A nanobody against an LprI-like protein

The target is the lysozyme inhibitor LprI-like N-terminal domain-containing protein, possibly just one domain of it: MKKFLSILFASTISMGALANCEIYFNDPVDVAKCYEDESYAKVTTNLKKLSEQSKEQISYNPNVLKDLTNSQKDWLTYRNSYCTTYSNYHGEKNNHSNCIVKLNNERAKQLKADIDAN

The starting nanobody, with both chains numbered sequentially, is: QVQLVESVGGLVQPGDSLRLSCAASGPTFNPYIVAWFRQVPGKEREFVSHIRPFYPPEYADSVEGRFTISRDSAKRTVYLQMNTLAPEDTAAYYCAAALRPASDYFDEDNYASWGQGTLVTVSS

In silico complex, binder last:
């Protein structure tokens, strides 16, 4: 006799992520730009914190702030050029902005890990 | 359309504090950026401060550490707390709202809605 096991998946979709940008804008282009701002704010927040921590290294690593500034400058150049490239190969709506948001989130996570290592 | 109304300014002494408010109204009020600008008579209008989501507030160098901008979304109001006022802070103060994303929020040209201005006089 085959026993059917009915697995009830309780869908607990957390709607705790607020649609913050949609309270400011109706135009999808403006909403996308607002989410670019949100994700980049995470990058600048972590960069600022890491910069403050790095000041404690200056006596034995005098280039630490310059190295961080240069790495961020190079990363920003890469982000912008890659997301242009991404939009050339991907046809979805808002493809460029989606790329920017993804790279911003990845960078913020990278900088967070650097903060936590110190 | 967003309508902005500044609180009444005032005449104060050097070292005094003053709090300005910018109340916004309208059927679709939720401006992304609200800023304060000021204009000394006979001079160009200059940036003072702005507040936007996700970022800490930004300040002109001349007011940083003395002025604080804040936002009460429930009251649809932005405040400018001005401490340690000096005669050089004498100006007409304007609140302004940017209703669309822009590349430079220090530039007054990116602000679509403006209050009428309120005079703050710090005696010399």
């Amino acid at each position: 006799m085959k026993k059917f096991l009915s697995i009830l998946f309780a869908s607990t979709i957390s709607m705790g992520a607020l649609a913050n940008c949609e309270i400011y804008f109706n135009d999808p282009v403006d909403v996308a730009k607002c989410y670019e701002d949100e994700s980049y704010a995470k990058v600048t927040t972590n960069l600022k914190k890491l910069s403050e921590q790095s000041k404690e290294q200056i006596s034995y690593n005098p280039n630490v702030l310059k190295d961080l500034t240069n790495s961020q400058k190079d990363w920003l150049t890469y982000r912008n050029s890659y997301c242009t490239t991404y939009s050339n190969y991907h046809g979805e709506k808002n493809n460029h902005s989606n790329c920017i948001v993804k790279l911003n989130n990845e960078r913020a996570k990278q900088l967070k890990a650097d903060i936590d290592a110190n | 359309q967003v309508q902005l109304v500044e609180s009444v300014g005032g005449l104060v002494q050097p070292g005094d504090s003053l709090r300005l408010s910018c109340a916004a109204s309208g059927p679709t009020f939720n401006p992304y950026i609200v800023a304060w600008f000021r204009q000394v008579p006979g001079k160009e209008r200059e940036f003072v401060s702005h507040i936007r989501p996700f970022y800490p507030p930004e300040y002109a160098d001349s007011v940083e550490g003395r002025f604080t901008i804040s936002r009460d979304s429930a009251k649809r109001t932005v405040y400018l707390q001005m401490n340690t006022l000096a005669p050089e802070d004498t100006a007409a103060y304007y609140c302004a709202a940017a209703l669309r994303p822009a590349s430079d929020y220090f530039d007054e040209d990116n602000y679509a809605s403006w209050g009428q201005g309120t005079l703050v006089t710090v005696s010399s």

All structures and binding outcomes here are predictions from modelled interfaces, not measurements.

Design 1. We begin with Asn30Tyr + Phe54Ala. The nanobody's Asn30, in CDR1, hydrogen-bonds to the target's Ile23 backbone and leans on Tyr24, while Phe54, in CDR2, covers the target's Cys21, Cys34 and Glu38. The pair is expected to hurt binding badly, so the starting sequence remains our baseline. No reliable pose emerges. Alanine probably leaves that helical surface uncovered, though tyrosine could also crowd position 30.

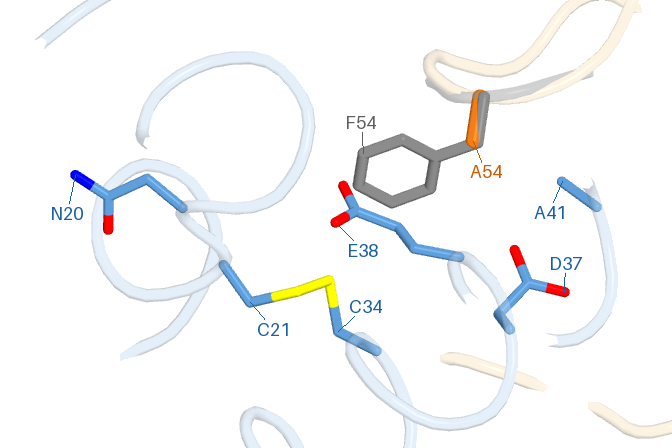
Phe54Ala near the target's Cys21, Cys34 and Glu38, with the old side chain gray, the new one orange and target residues blue. Dashes in these pictures mark polar contacts in a single prediction; the description keeps to bonds found in a majority of the models.

Design 2. Next comes Phe54Leu + Arg100Tyr, changing that same ring and a CDR3 arginine that forms a salt bridge with the target's Asp30. Again the replacements are expected to hurt greatly. The model cannot place the nanobody with confidence. Leucine is hydrophobic but lacks a flat face, and tyrosine has no positive charge, so either could be responsible.

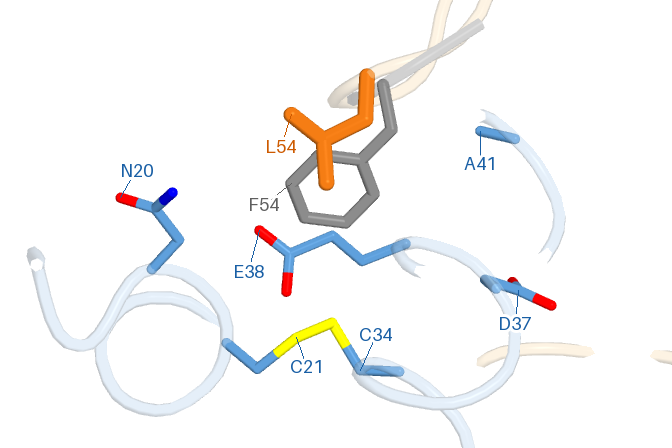
Phe54Leu on the baseline's pose, near the target's Cys21, Cys34 and Glu38.

Design 3. Pro53Arg + Phe54Pro alters two CDR2 neighbours, the proline resting on the target's Tyr24 and the ring over its cysteines. We expect this to hurt severely. There is no dependable pose to inspect, but shifting a proline along the loop may reshape it just as the aromatic contact disappears.

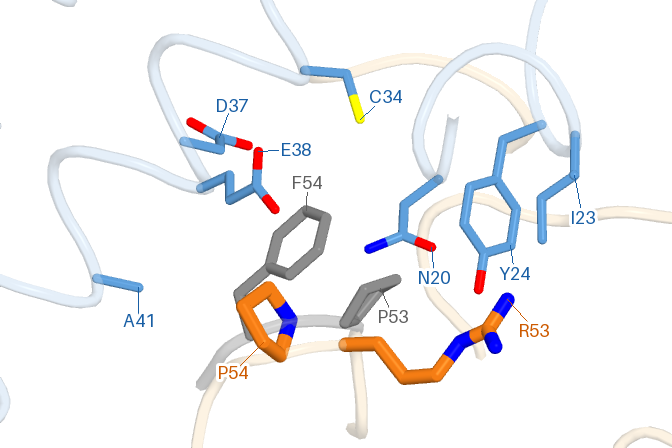
Pro53Arg + Phe54Pro on the baseline's pose, near the target's Tyr24, Cys34 and Glu38.

Design 4. Now take Tyr32Asn + Arg100Tyr. Tyr32, in CDR1, lies against the target's Tyr24, Phe25, Cys34 and Asp37 and hydrogen-bonds to that aspartate, while Arg100 pairs with the target's Asp30. Predicted binding is hurt a great deal. The docking becomes uncertain. Asparagine can hydrogen-bond, but probably lacks tyrosine's reach and surface, and the salt bridge is removed too.

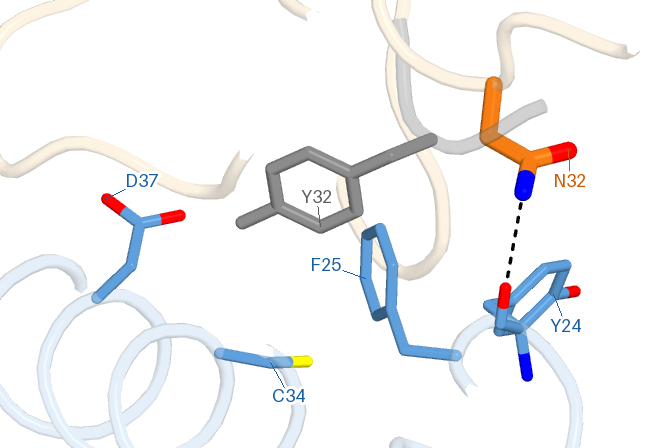
Tyr32Asn beside the target's Tyr24, Phe25, Cys34 and Asp37.

Design 5. Asn30Arg + Phe54Gly + Leu99His touches all three CDRs. Asn30 contacts the target's Ile23 and Tyr24, Phe54 covers its cysteines, and Leu99 only grazes its Phe25. Together they are expected to hurt heavily. No convincing complex forms in the model. Glycine removes the side chain at 54 and loosens the backbone, a plausible cause that we cannot separate from the others.

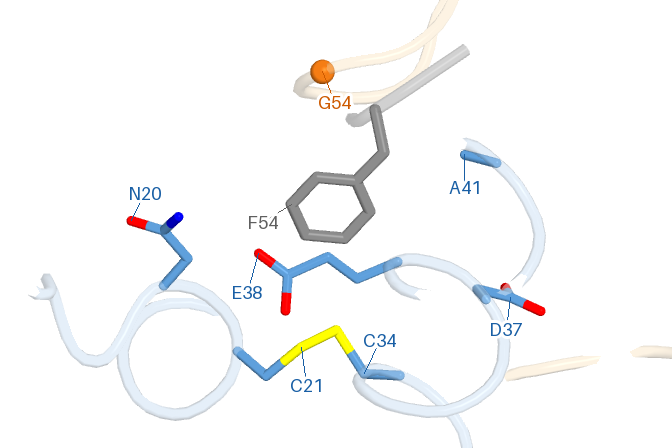
Phe54Gly on the baseline's pose, near the target's Cys21, Cys34 and Glu38.

Design 6. Leu99Trp + Arg100Tyr stays within CDR3, where the leucine brushes the target's Phe25 and the arginine pairs with its Asp30. This is expected to hurt, plainly but less severely, and the baseline is still the starting sequence. The pose is again unresolved. Two adjacent rings may fit poorly, or this acidic edge of the target may prefer a positive charge.

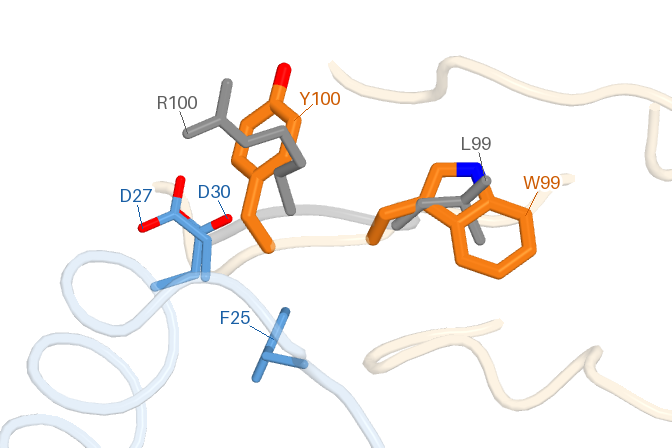
Leu99Trp + Arg100Tyr near the target's Phe25, Asp27 and Asp30.

Design 7. Consider Phe29Arg + Pro101Trp. Phe29, in CDR1, has no consistent target contact, and Pro101, in CDR3, sits against the target's Phe25, Asp30 and Lys33. The pair is expected to help greatly and becomes the baseline. Arg29 runs along the target from Ile23 to Asn26, hydrogen-bonding to Asn26 and the Glu22 backbone. Trp101 spreads over the target's Phe25, Lys33, Cys34 and Asp37 and hydrogen-bonds to its Asp30. The nanobody's Arg71 gains a hydrogen bond to the target's Tyr24, while Arg100 loses its salt bridge. Broader coverage probably explains the gain, though we cannot divide the credit.

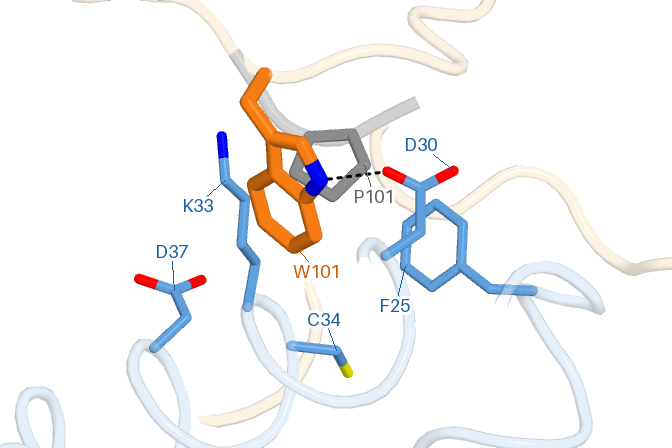
Pro101Trp against the target's Phe25, Asp30, Lys33, Cys34 and Asp37.

Design 8. Arg29Ser + Leu99Tyr exchanges the arginine lying along the target's Glu22 to Asn26 and a leucine now without a lasting contact. We expect essentially no change in binding, and the baseline stays. Ser29 and Tyr99 only skim the target, and Tyr55, Arg71 and Trp101 each lose a hydrogen bond. Meanwhile, Arg100 forms a salt bridge with the target's Asp27 and touches its Asp30, and Phe54 reaches its Asp37. These gains may offset the losses, or Arg29 may matter less than its contacts suggest.

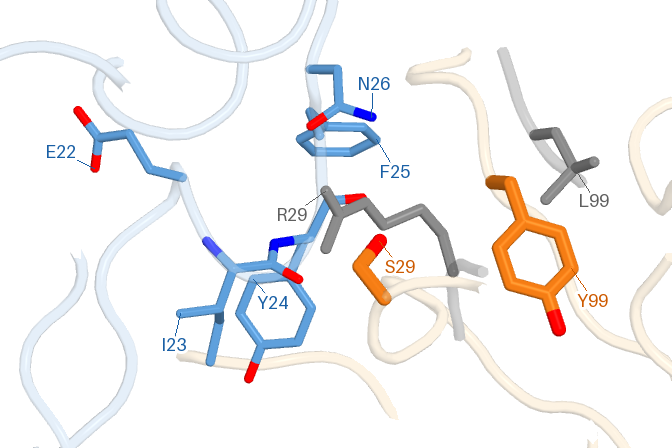
Arg29Ser + Leu99Tyr near the target's Glu22 to Asn26.

Design 9. With Asn30Pro + Pro31Leu we move a proline within CDR1. Asn30 shares a backbone hydrogen bond with the target's Ile23 and touches Tyr24, which Pro31 only brushes. This is expected to help, and both replacements join the baseline. Pro30 gives up the bond but nestles against Ile23 and Tyr24, while Leu31 stays peripheral. Arg29 adds a bond to the target's Ile23 backbone, Phe54 reaches its Asp37 and Arg100 its Asp27, although Tyr55, Arg71 and Trp101 each lose a hydrogen bond. The relocated proline may hold the loop in a better shape.

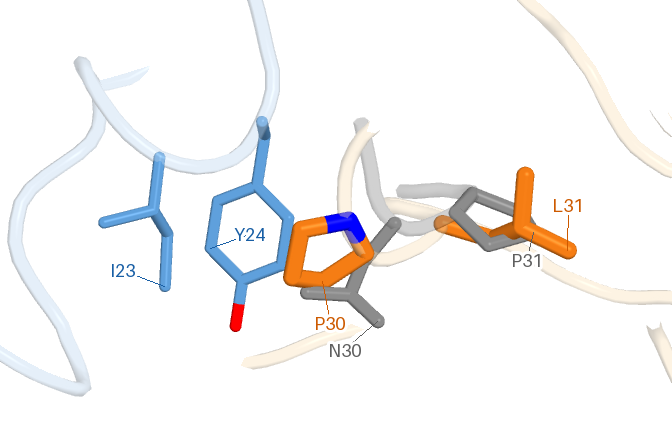
Asn30Pro + Pro31Leu beside the target's Ile23 and Tyr24.

Design 10. Here we have Pro30Leu + Tyr32Leu + Trp101Ser. Pro30 rests on the target's Ile23 and Tyr24. Tyr32 covers its Tyr24, Phe25 and Cys34, Trp101 covers its Phe25, Asp30 and Lys33, and both rings now hydrogen-bond to its Asp37. The combination is expected to hurt sharply. No trustworthy pose remains, perhaps because both rings around Phe25 and Asp37 vanish while CDR1 loses a constraint.

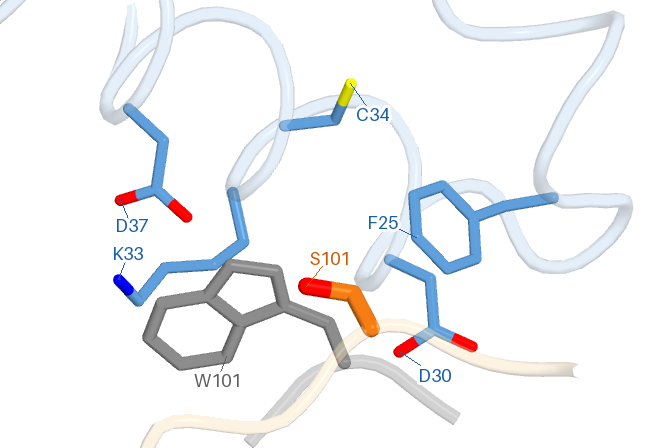
Trp101Ser near the target's Phe25, Lys33 and Asp37.

Design 11. Tyr32Leu + Phe54Tyr + Trp101Gly changes three rings that all meet the target's Asp37, with Phe54 also covering its cysteines and Glu38. The modelled interaction is hurt profoundly. The nanobody finds no settled position. With so much aromatic surface removed at 32 and 101, we cannot tell whether position 54 tolerates an added hydroxyl.

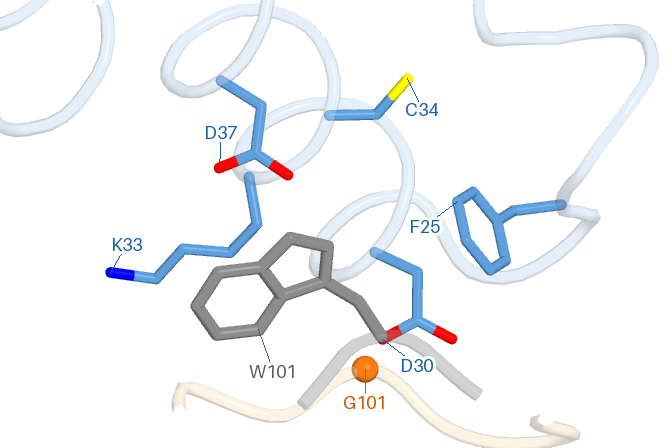
Trp101Gly on the baseline's pose, near the target's Phe25, Lys33 and Asp37.

Design 12. Arg29Lys + Phe54Leu + Tyr55Phe keeps each residue's general character. Arg29 bonds to the target's Glu22, Ile23 and Asn26, and Phe54 covers its cysteines, Asp37 and Glu38. Tyr55, in CDR2, lies along the target's Asp37, Tyr40 and Ala41, bonding to the backbone at 37 and 41. The trio is expected to hurt substantially. Lys29 keeps only the Glu22 bond and contact with Ile23 and Tyr24, Leu54 touches just Glu38, and Phe55 retains Asp37 and Ala41 without hydrogen bonds. Since serine is tolerated at 29 in design 8, the uncovered cysteines are a likely culprit.

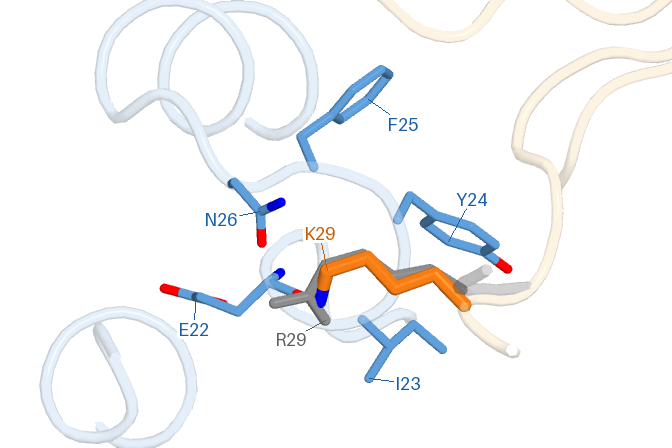
Arg29Lys beside the target's Glu22 to Asn26.

Design 13. Tyr32Leu + Trp101Phe returns to the two rings that flank the target's Phe25 and hydrogen-bond to its Asp37. We expect it to hurt by a wide margin. Phe101 keeps tryptophan's packing partners, adds the target's Cys34 and makes a backbone hydrogen bond with its Asp30, but Leu32 scarcely reaches Tyr24. Both bonds to Asp37 go, and Tyr55 swaps its bonds to the target's backbone for one to Asp37. The contacts point toward position 32, although neither replacement is tested alone.

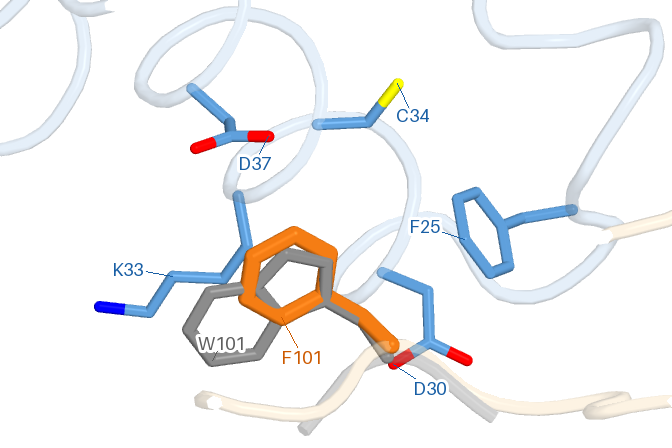
Trp101Phe against the target's Phe25, Asp30, Lys33, Cys34 and Asp37.

Design 14. Leu99Glu + Asp107Thr changes two CDR3 residues, one grazing the target's Phe25 and the other without a steady contact. This is expected neither to help nor to hurt, so design 9 remains the baseline. Glu99 also just brushes Phe25, and Thr107 stays clear. Both positions are probably too peripheral for moving a negative charge between them to matter.

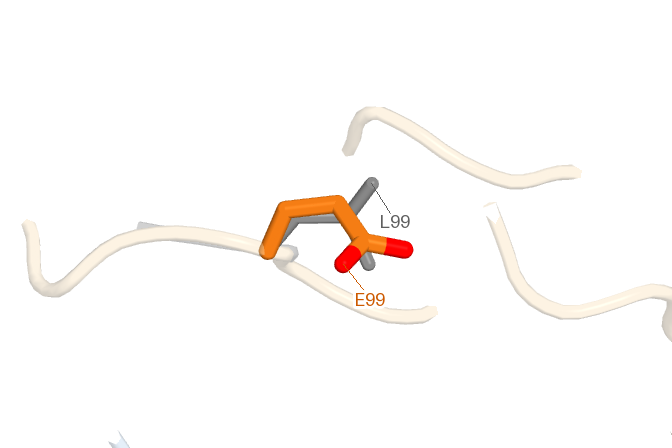
Leu99Glu, with no target residue close enough to be drawn.

Design 15. Now consider Arg29Val + Tyr32Leu + Phe54Met. These residues hold, respectively, the target's Glu22 to Asn26 stretch, its Tyr24, Phe25 and Asp37, and its cysteines. Expected binding is hurt drastically. The model offers no firm pose. Valine cannot make side-chain hydrogen bonds, and leucine and methionine probably cannot reproduce the broad faces of the rings.

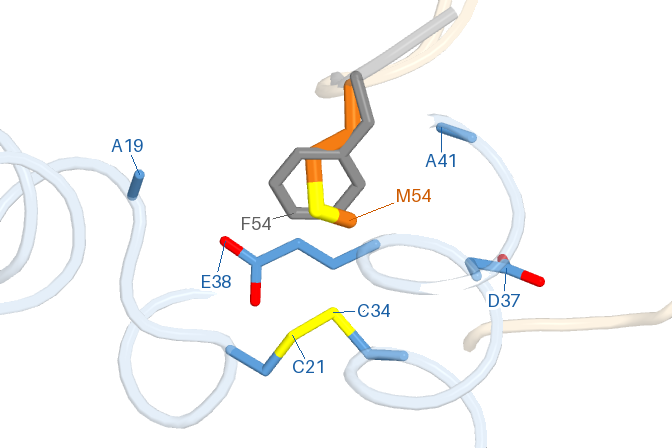
Phe54Met on the baseline's pose, near the target's Cys21, Cys34 and Glu38.

Design 16. Tyr55Phe + Leu99Glu + Asp107Thr combines the two peripheral CDR3 positions with the tyrosine that lies along the target's Asp37, Tyr40 and Ala41 and bonds to that helix's backbone. The set is expected to help, and it becomes the baseline. Phe55 keeps all three packing partners without the hydrogen bonds, while Glu99 and Thr107 still hardly engage. Because those two are neutral in design 14, Tyr55Phe probably supplies the gain, at least in their company. The contacts do not show why, but burying a hydroxyl may cost more than its bonds repay.

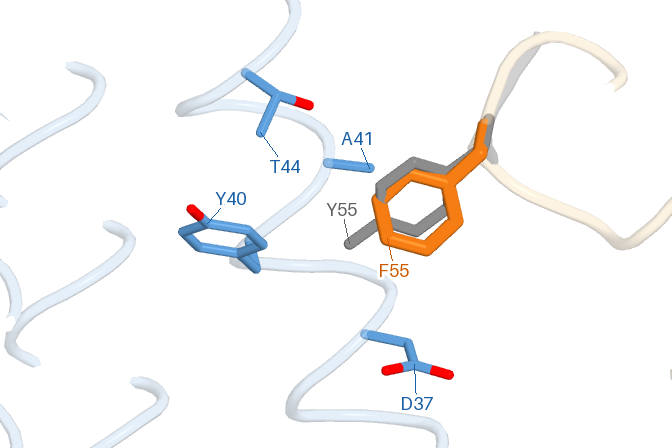
Tyr55Phe along the target's Asp37, Tyr40, Ala41 and Thr44.

Design 16 is the best overall, with a confidently modelled interface and predicted binding far better than at the start. It carries Phe29Arg + Asn30Pro + Pro31Leu + Tyr55Phe + Leu99Glu + Pro101Trp + Asp107Thr.

Its sequence is: QVQLVESVGGLVQPGDSLRLSCAASGPTRPLYIVAWFRQVPGKEREFVSHIRPFFPPEYADSVEGRFTISRDSAKRTVYLQMNTLAPEDTAAYYCAAAERWASDYFTEDNYASWGQGTLVTVSS

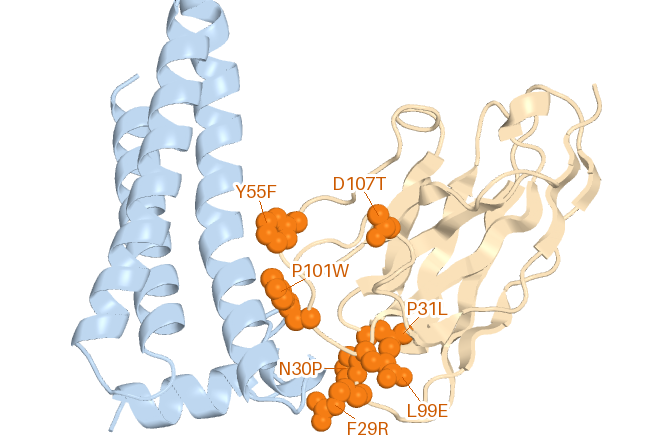
The whole final complex, with the target pale blue, the nanobody pale orange and side chains that differ from the start as orange spheres.

So what does this target want? The predictions favor aromatic rings across its helical face: the nanobody's Phe54 over the target's cysteines, Phe55 along its Asp37, Tyr40 and Ala41, and Tyr32 and Trp101 around its Phe25, both hydrogen-bonding to Asp37. They also favor positive partners for its aspartates. Arg100 ends up paired with Asp27 and Asp30, and Arg52, which is never varied, with Asp37.

Beside the target's Ile23 and Tyr24, the favored design places compact prolines at 30 and 53, plus an arginine at 29 that can reach the target's backbone, though that arginine may be dispensable. Positions 31, 99 and 107 make little contact and appear to offer more freedom.

The predictions argue against shrinking the rings at 32, 54 and 101, substituting aliphatic side chains for them, or trading Arg100 for tyrosine, although these replacements are only seen in combination. They also discourage preserving every hydrogen bond for its own sake, since positions 30 and 55 both surrender bonds in designs predicted to bind better.